Substitutions in a nanobody against a PTS EIIA type-1 domain-containing protein

Target, the PTS EIIA type-1 domain-containing protein from Erysipelotrichaceae: MFFKKKVKVEAKKGIVTVAKGSLKPITEVEDQVFASKAMGDGYAVAPTEGTICAPASGTIGSIFPTKHAITMVANDGKEIMVHMGIDTVNLKGEGFTSKVKEGQKVVAGEPIALMDLQAIAPKVPSTDVMVIFLNLDGQSVEVKTGPCELAEEDRINVA

Starting nanobody, numbered sequentially along the chain: EVQLVESGGGLVQPGGSLRLSCAASGRTYRLQSMAWFRQAPGQEREFVAGINLLDGSTLYADSVRGRFTNSRDNSKNTLYLQMNSLRAEDTAVYYCAASLEGSYSSLSDPDQYLYWGQGTLVTVSS

Structure prediction before any mutation:
Amino acid sequence: MFFKKKVKVEAKKGIVTVAKGSLKPITEVEDQVFASKAMGDGYAVAPTEGTICAPASGTIGSIFPTKHAITMVANDGKEIMVHMGIDTVNLKGEGFTSKVKEGQKVVAGEPIALMDLQAIAPKVPSTDVMVIFLNLDGQSVEVKTGPCELAEEDRINVA
Amino acid sequence: EVQLVESGGGLVQPGGSLRLSCAASGRTYRLQSMAWFRQAPGQEREFVAGINLLDGSTLYADSVRGRFTNSRDNSKNTLYLQMNSLRAEDTAVYYCAASLEGSYSSLSDPDQYLYWGQGTLVTVSS
Repeated sequence: MFFKKKVKVEAKKGIVTVAKGSLKPITEVEDQVFASKAMGDGYAVAPTEGTICAPASGTIGSIFPTKHAITMVANDGKEIMVHMGIDTVNLKGEGFTSKVKEGQKVVAGEPIALMDLQAIAPKVPSTDVMVIFLNLDGQSVEVKTGPCELAEEDRINVA
Repeated sequence: EVQLVESGGGLVQPGGSLRLSCAASGRTYRLQSMAWFRQAPGQEREFVAGINLLDGSTLYADSVRGRFTNSRDNSKNTLYLQMNSLRAEDTAVYYCAASLEGSYSSLSDPDQYLYWGQGTLVTVSS
């Protein structure tokens, strides 16, 4: 009897990195709306691989029809947008695959999307994956910058 | 979530005017764009007017430019469409849409919008 199950991802606490690559503050992205924190404080990863994971445990909210951005509500009530790349709404879905559905419960580090970085990168100013906290009240995001793995813990602190 | 409720539709004679309202409620503080779309029977949904909520810039479909005016109140929670010089071809269900995305080049693209109202019917007929 062959017993093959999907291996469950162990629950990670707190906020994790959404992609493998180079972790940086939201202020370093190439879009002034995001970099000025007009959408909220957050962080970004300049990805080296296209797998994008949930930044926190919670519930998927909306998925843009173009699949370049996904919202969720974390278990602690934080509202989060994962926005994959800059100007990527204009790709009209090209290069993006959703791995989740609206209303789906997820754990931190669970894959939620794939970016075809080779297809996307020549068409947009940046492939940075941005994690925006939409409803912070007086809190800010601290980031331990530099290389990161997918779903790495203890790199992002919201206080 | 964001809820959008359109009002102000009705029956009007050619050459007349109507003002549509779209009331946004819920978690509206991060909305970056809003727009009006319309759909006549048997037709594809088409863009009418859009607005970037951060800088106030507007885009109009060529078919309505000079006749329709898109605007919003100071609270930024209500979008208006003033429709003047109405024609029979303006008959449609009018939908309000809103998004966390505000790209000007995509204001006319229905795929930019996450949230949609249920629509209000405008009938232009003698």

All structures and effects described here were computed, and none was measured in an experiment.

Candidate 1. Gly102Ser changed a CDR3 residue of the nanobody that had no stable contact with the target. The candidate scored far below the starting design and was dropped. Serine found no lasting partner either, so contacts did not explain the loss; the loop may need a backbone shape that glycine adopts more easily.

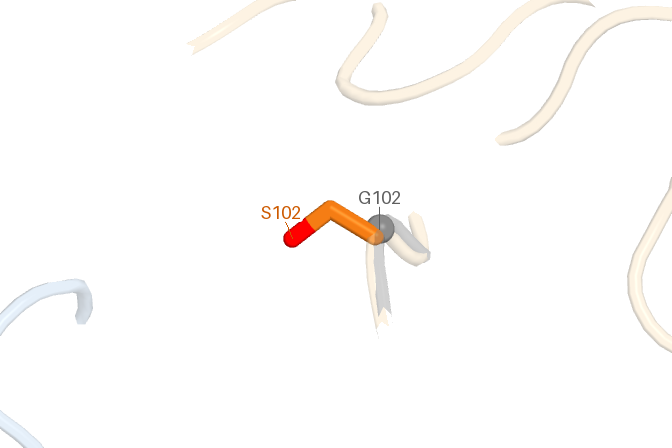
Gly102Ser, with no target residue near enough to draw; close-ups show old side chains in gray, new ones in orange and target residues in blue. These views use one predicted model apiece and draw its polar contacts as dashes; the discussion ignores those that don't recur across predictions.

Candidate 2. Gln112Met replaced a CDR3 glutamine that only grazed target Phe64 and Val89. Computed binding went up, and this became the working design. Methionine packed against Val89, probably because a flexible, nonpolar side chain suits that hydrophobic surface better than an amide.

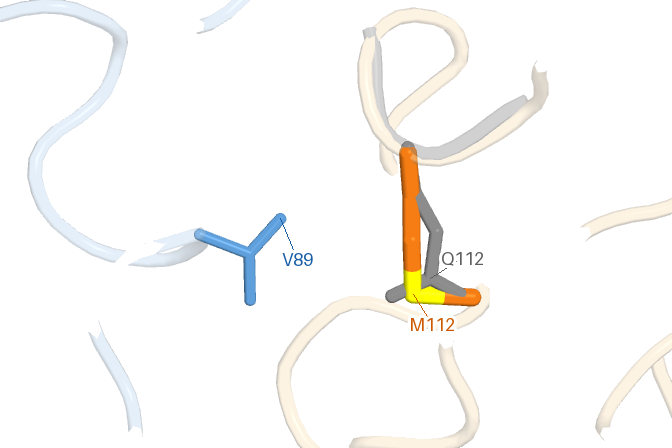
Gln112Met beside target Val89.

Candidate 3. Gly102Ser, Ser103Asn and Asp109Ser were combined in CDR3. Gly102 had no regular partner, Ser103 lightly touched target Val89 and Asn90, and Asp109 formed a salt bridge with target Lys92. Predicted affinity was lower than for the working design. Asn103 hydrogen-bonded to target Asp87 and packed on Val89, but Ser109 offered Lys92 only a neutral hydrogen bond. Losing the charge pair or the glycine may have outweighed the new contacts.

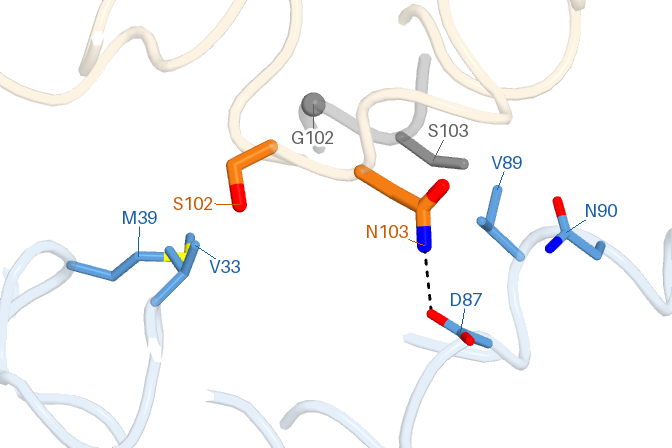
Ser103Asn and Gly102Ser with target Val33, Met39, Asp87, Val89 and Asn90.

Candidate 4. Glu101Phe, Asp109Gln and Asp111Val removed acidic residues from CDR3. Glu101 had hydrogen-bonded to target His68 and His83 and packed on Phe64 and Val89, while Asp109 paired with target Lys92 and Asp111 lay against target Pro65. The set was computed to be strongly unfavorable, with no reliable binding pose. Phenylalanine cannot replace a carboxylate's hydrogen bonds to histidine, a plausible cause that was not tested separately.

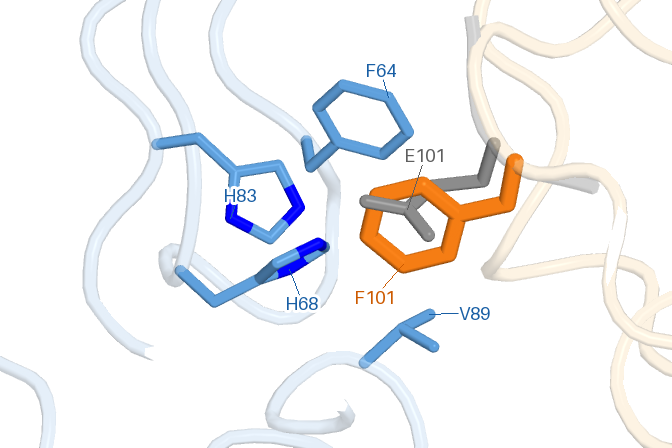
Glu101Phe, overlaid on the working design's pose, with target Phe64, His68, His83 and Val89.

Candidate 5. Leu100Phe, Asp111Ala and Tyr113Val altered CDR3 where Leu100 packed on target Met39 and Met81, Asp111 rested on target Pro65, and Tyr113 brushed that proline. The candidate scored far below the working design and could not be placed confidently. A rigid ring may have fitted poorly at 100, or the smaller residues may have left the loop unsupported.

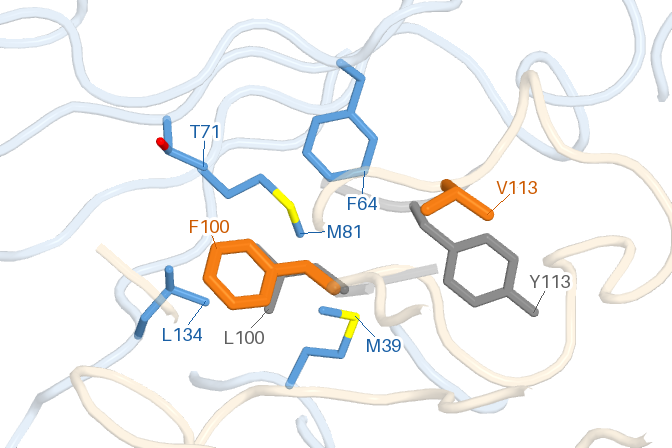
Leu100Phe and Tyr113Val with target Met39, Phe64, Thr71, Met81 and Leu134.

Candidate 6. Leu100Ser, Asp111Glu and Tyr113Lys revisited the same nanobody positions, which faced the target's methionines and Pro65. Computed binding fell sharply, and the pose was again uncertain. Putting polar groups in place of leucine and an aromatic ring probably removed useful packing, though no single substitution could be blamed.

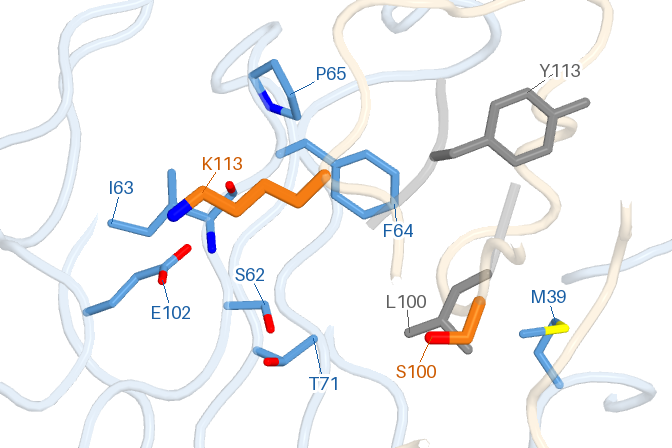
Leu100Ser and Tyr113Lys, overlaid on the working design's pose, with target Met39, Ser62, Ile63, Phe64, Pro65, Thr71 and Glu102.

Candidate 7. Gly102Ser was tried alone on the design carrying Met112, where the glycine still had no steady partner. It was predicted to destabilize the complex. Serine now packed on target Val33, but the nanobody's Glu101 lost its packing against target His68. A side chain at 102 may disturb the neighboring loop backbone.

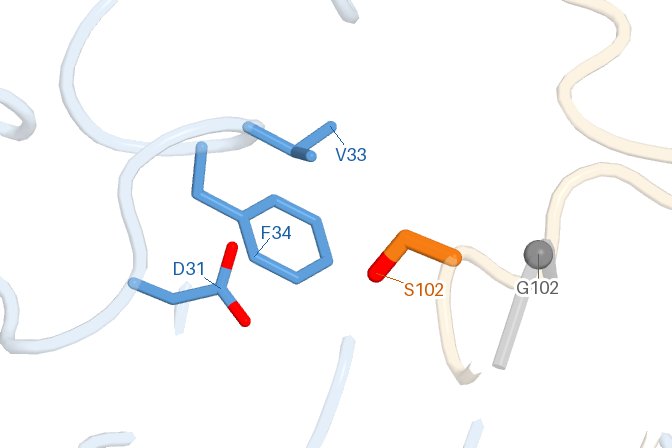
Gly102Ser with target Asp31, Val33 and Phe34.

Candidate 8. Arg30Ser in CDR1 accompanied Ser106Gly and Met112Arg in CDR3. Arg30 had hydrogen-bonded to the target backbone at Ala38, Met39 and Leu134; Ser106 bonded to target Asn90, and Met112 packed on target Val89. Predicted affinity was much lower, and no dependable pose emerged. Stripping contacts from both loops while placing a charge beside Val89 was probably too disruptive.

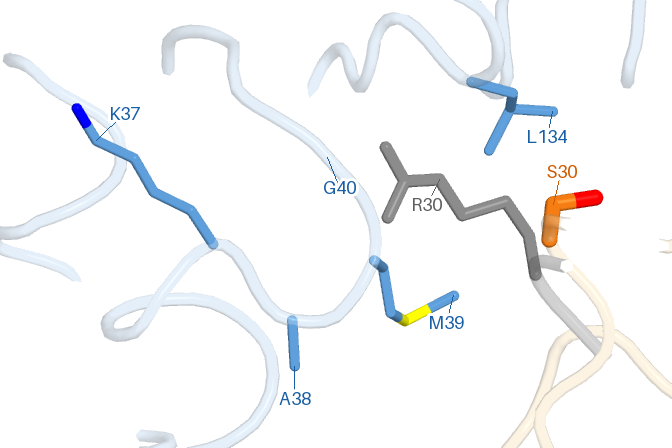
Arg30Ser with target Lys37, Ala38, Met39, Gly40 and Leu134.

Candidate 9. Tyr29Phe and Gln32Leu in CDR1 were joined by Asn52Arg in CDR2. Tyr29 had hydrogen-bonded to the backbone of target Leu134, Gln32 packed on target Met39, and Asn52 had no consistent contact. The combination scored below the working design. Leu32 reached target Val33 as well as Met39, but Phe29 only skimmed Leu134 and Arg52 found no partner. The nanobody's Glu101 also lost packing on both target histidines, suggesting a small shift of the interface.

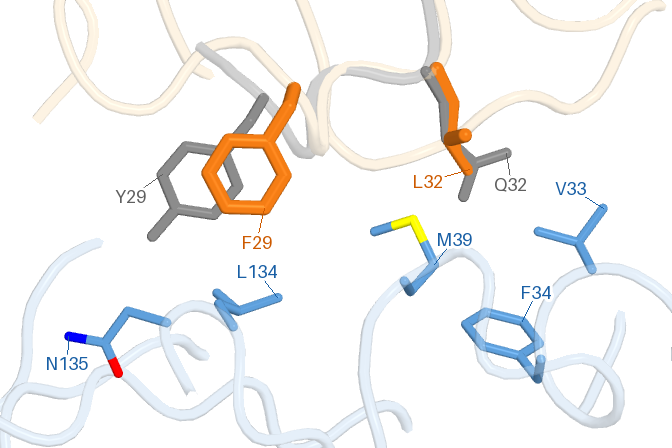
Gln32Leu and Tyr29Phe with target Val33, Phe34, Met39, Leu134 and Asn135.

Candidate 10. Gln32Phe, Ser103Asn and Ser106Ala replaced the CDR1 glutamine on target Met39, the CDR3 serine grazing target Val89 and Asn90, and the serine bonded to Asn90. Predicted affinity was higher, and all three passed into the working design. Phe32 packed on Met39 and target Leu134, Asn103 bonded to target Asp87, and both Asn103 and Ala106 packed on Val89. Better coverage of nonpolar surface probably offset hydrogen bonds lost from the nanobody's Tyr29, Arg30 and Ser106, but the substitutions' individual shares were unknown.

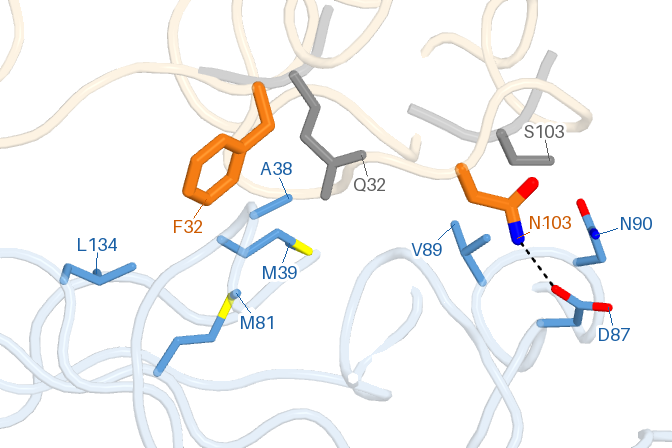
Gln32Phe and Ser103Asn with target Ala38, Met39, Met81, Asp87, Val89, Asn90 and Leu134.

Candidate 11. Glu101Tyr, Asn103Lys and Leu114Val changed the CDR3 residues contacting, respectively, the target's histidines, its Asp87, and its Ser62 and Phe64. Computed binding went down steeply, leaving no trustworthy pose. As in candidate 4, an aromatic ring had displaced Glu101, which suggested a need for the carboxylate without isolating it.

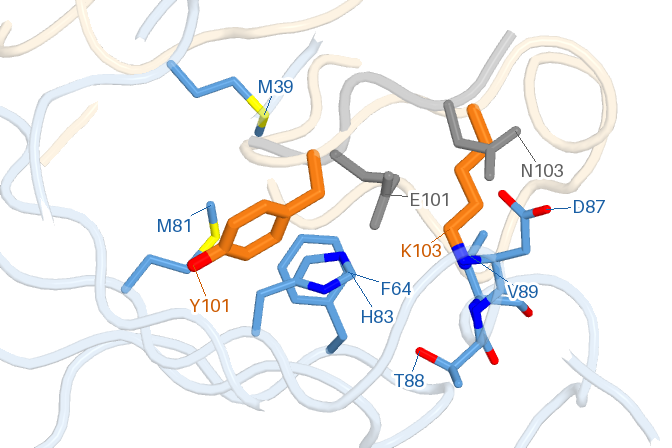
Glu101Tyr and Asn103Lys, overlaid on the working design's pose, with target Met39, Phe64, Met81, His83, Asp87, Thr88 and Val89.

Candidate 12. Thr28Ile, Asn103Val and Tyr113Trp replaced a CDR1 threonine with no steady contact, the asparagine bonded to target Asp87, and the tyrosine at the edge of target Pro65. Together they were predicted to destabilize the complex greatly. Ile28 and Trp113 gained nothing, while Val103 lost the hydrogen bond and the packing on target Val89. Position 103 may need a polar group, although the tryptophan could also have been responsible.

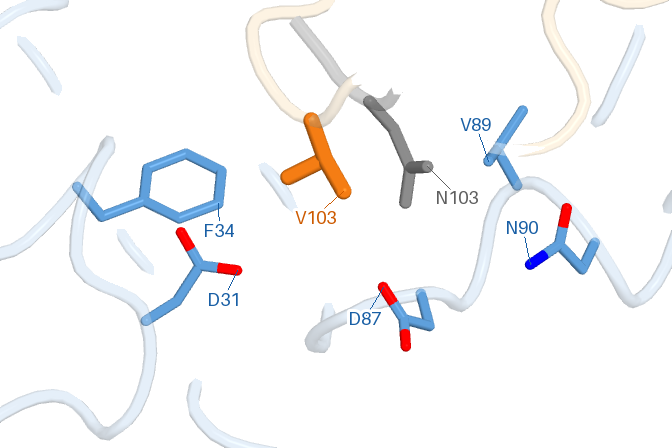
Asn103Val with target Asp31, Phe34, Asp87, Val89 and Asn90.

Candidate 13. Leu100Gly removed a CDR3 side chain that by now only lightly touched target Met39, Phe64, Thr71, Met81 and Leu134. The candidate scored far below the working design. Glycine kept only faint contacts, and a new salt bridge from the nanobody's Arg30 to target Glu79 did not compensate. Leucine probably filled space and steadied the loop.

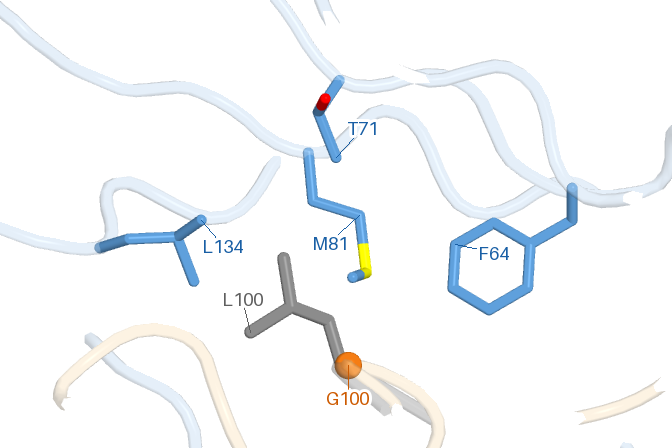
Leu100Gly with target Phe64, Thr71, Met81 and Leu134.

Candidate 14. Leu100Met put a longer, unbranched side chain in place of the same loosely contacting leucine. Computed binding went down, though less than with glycine. Methionine packed on target Phe64, Thr71, Met81 and Leu134, so the added contact did not account for the result. Leucine's branched shape and lower flexibility may suit the site better.

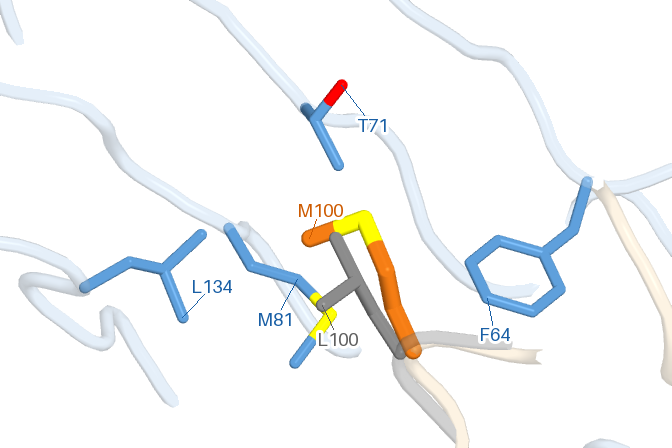
Leu100Met with target Phe64, Thr71, Met81 and Leu134.

Candidate 15. Leu54Pro changed the CDR2 residue that packed on target Ala38 and Met39. The substitution was computed to be unfavorable. Proline contacted target Val33 instead, probably lacking the reach to cover the original patch, and it may also have constrained the loop.

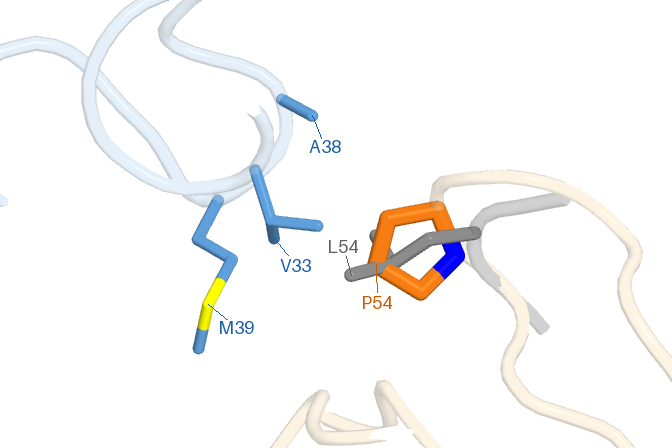
Leu54Pro with target Val33, Ala38 and Met39.

Candidate 16. Arg30Ile, Phe32Trp and Tyr115Trp were made together. Arg30 by then only brushed target Ala38, Phe32 packed on target Met39 and Leu134, and Tyr115 grazed target Ser62. Predicted affinity was lower. Ile30 took up Leu134, Trp32 turned toward target Val33 and Phe34 while keeping Met39, and Trp115 added nothing. The nanobody's Tyr29 and Leu54 both lost packing, so the larger ring at 32 may have displaced its neighbors.

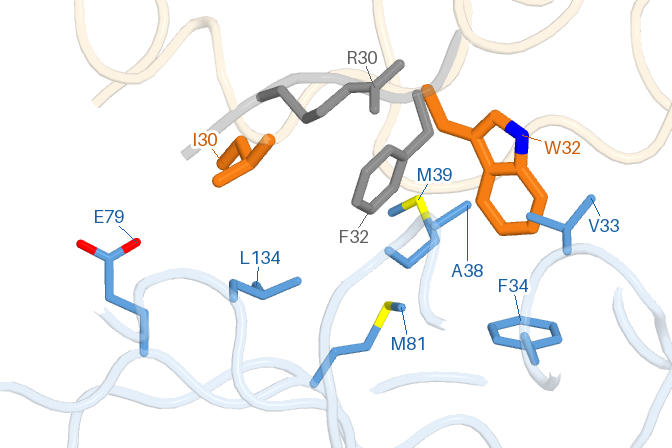
Phe32Trp and Arg30Ile with target Val33, Phe34, Ala38, Met39, Glu79, Met81 and Leu134.

Candidate 17. Tyr113His replaced the CDR3 tyrosine that made only glancing contact with target Pro65. Computed binding dropped substantially. Histidine had no stable target contact, but so small a change hardly explained the size of the loss. Tyrosine may instead support the fold of CDR3.

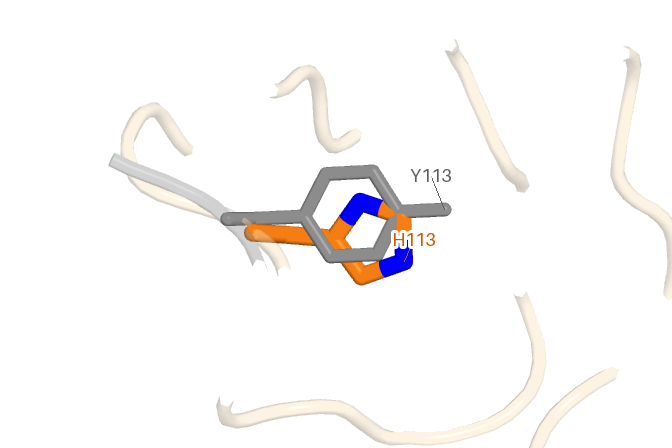
Tyr113His, with no target residue near enough to draw.

Candidate 18. Leu114Phe enlarged the CDR3 residue packed on target Ser62 and Phe64. The candidate scored far below the working design. Phenylalanine kept the same partners, so the contacts gave no clear reason; its flat, bulkier ring may have fitted less well.

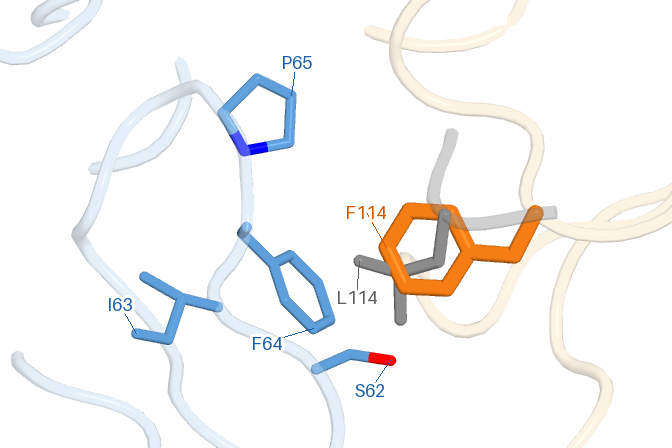
Leu114Phe with target Ser62, Ile63, Phe64 and Pro65.

Candidate 10 was the best design overall, carrying Gln32Phe, Ser103Asn, Ser106Ala and Gln112Met. It scored far above the starting nanobody, and its interface was predicted with confidence.

Final nanobody: EVQLVESGGGLVQPGGSLRLSCAASGRTYRLFSMAWFRQAPGQEREFVAGINLLDGSTLYADSVRGRFTNSRDNSKNTLYLQMNSLRAEDTAVYYCAASLEGNYSALSDPDMYLYWGQGTLVTVSS

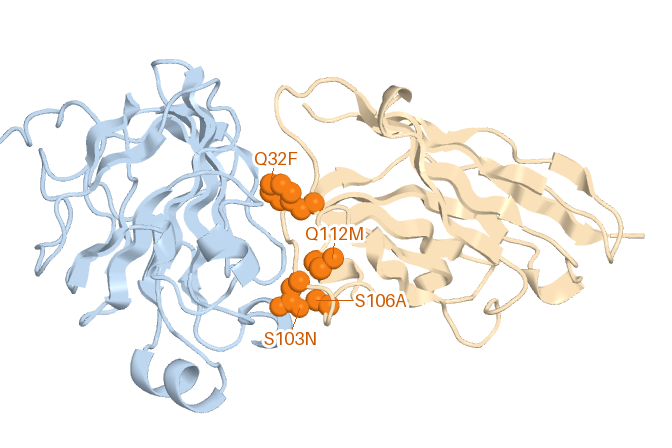
The final complex, with the target in pale blue, the nanobody in pale orange and side chains that differ from the start as orange spheres.

The predictions favored a binder that covered two nonpolar areas of this target. Nanobody Ala106 and Met112 packed on target Val89, with Leu114 on nearby Phe64, while nanobody Phe32, Leu54 and Tyr29 covered the area around target Met39 and Leu134. Among the polar contacts, the predictions favored keeping an acidic residue at 101 for target His68 and His83, asparagine at 103 for target Asp87, and aspartate at 109 for target Lys92, although these were changed only in combinations. Nanobody Ser105 on target Asn90 and Asp111 on target Pro65 completed the interface.

The predictions also favored retaining the nanobody's Leu100, Gly102 and Tyr113 despite their sparse contacts. They argued against serine at 102, glycine or methionine at 100, histidine at 113, proline at 54 and phenylalanine at 114, and, less directly, against aromatic rings at 101. Extra bulk or contact alone did not reliably raise predicted affinity.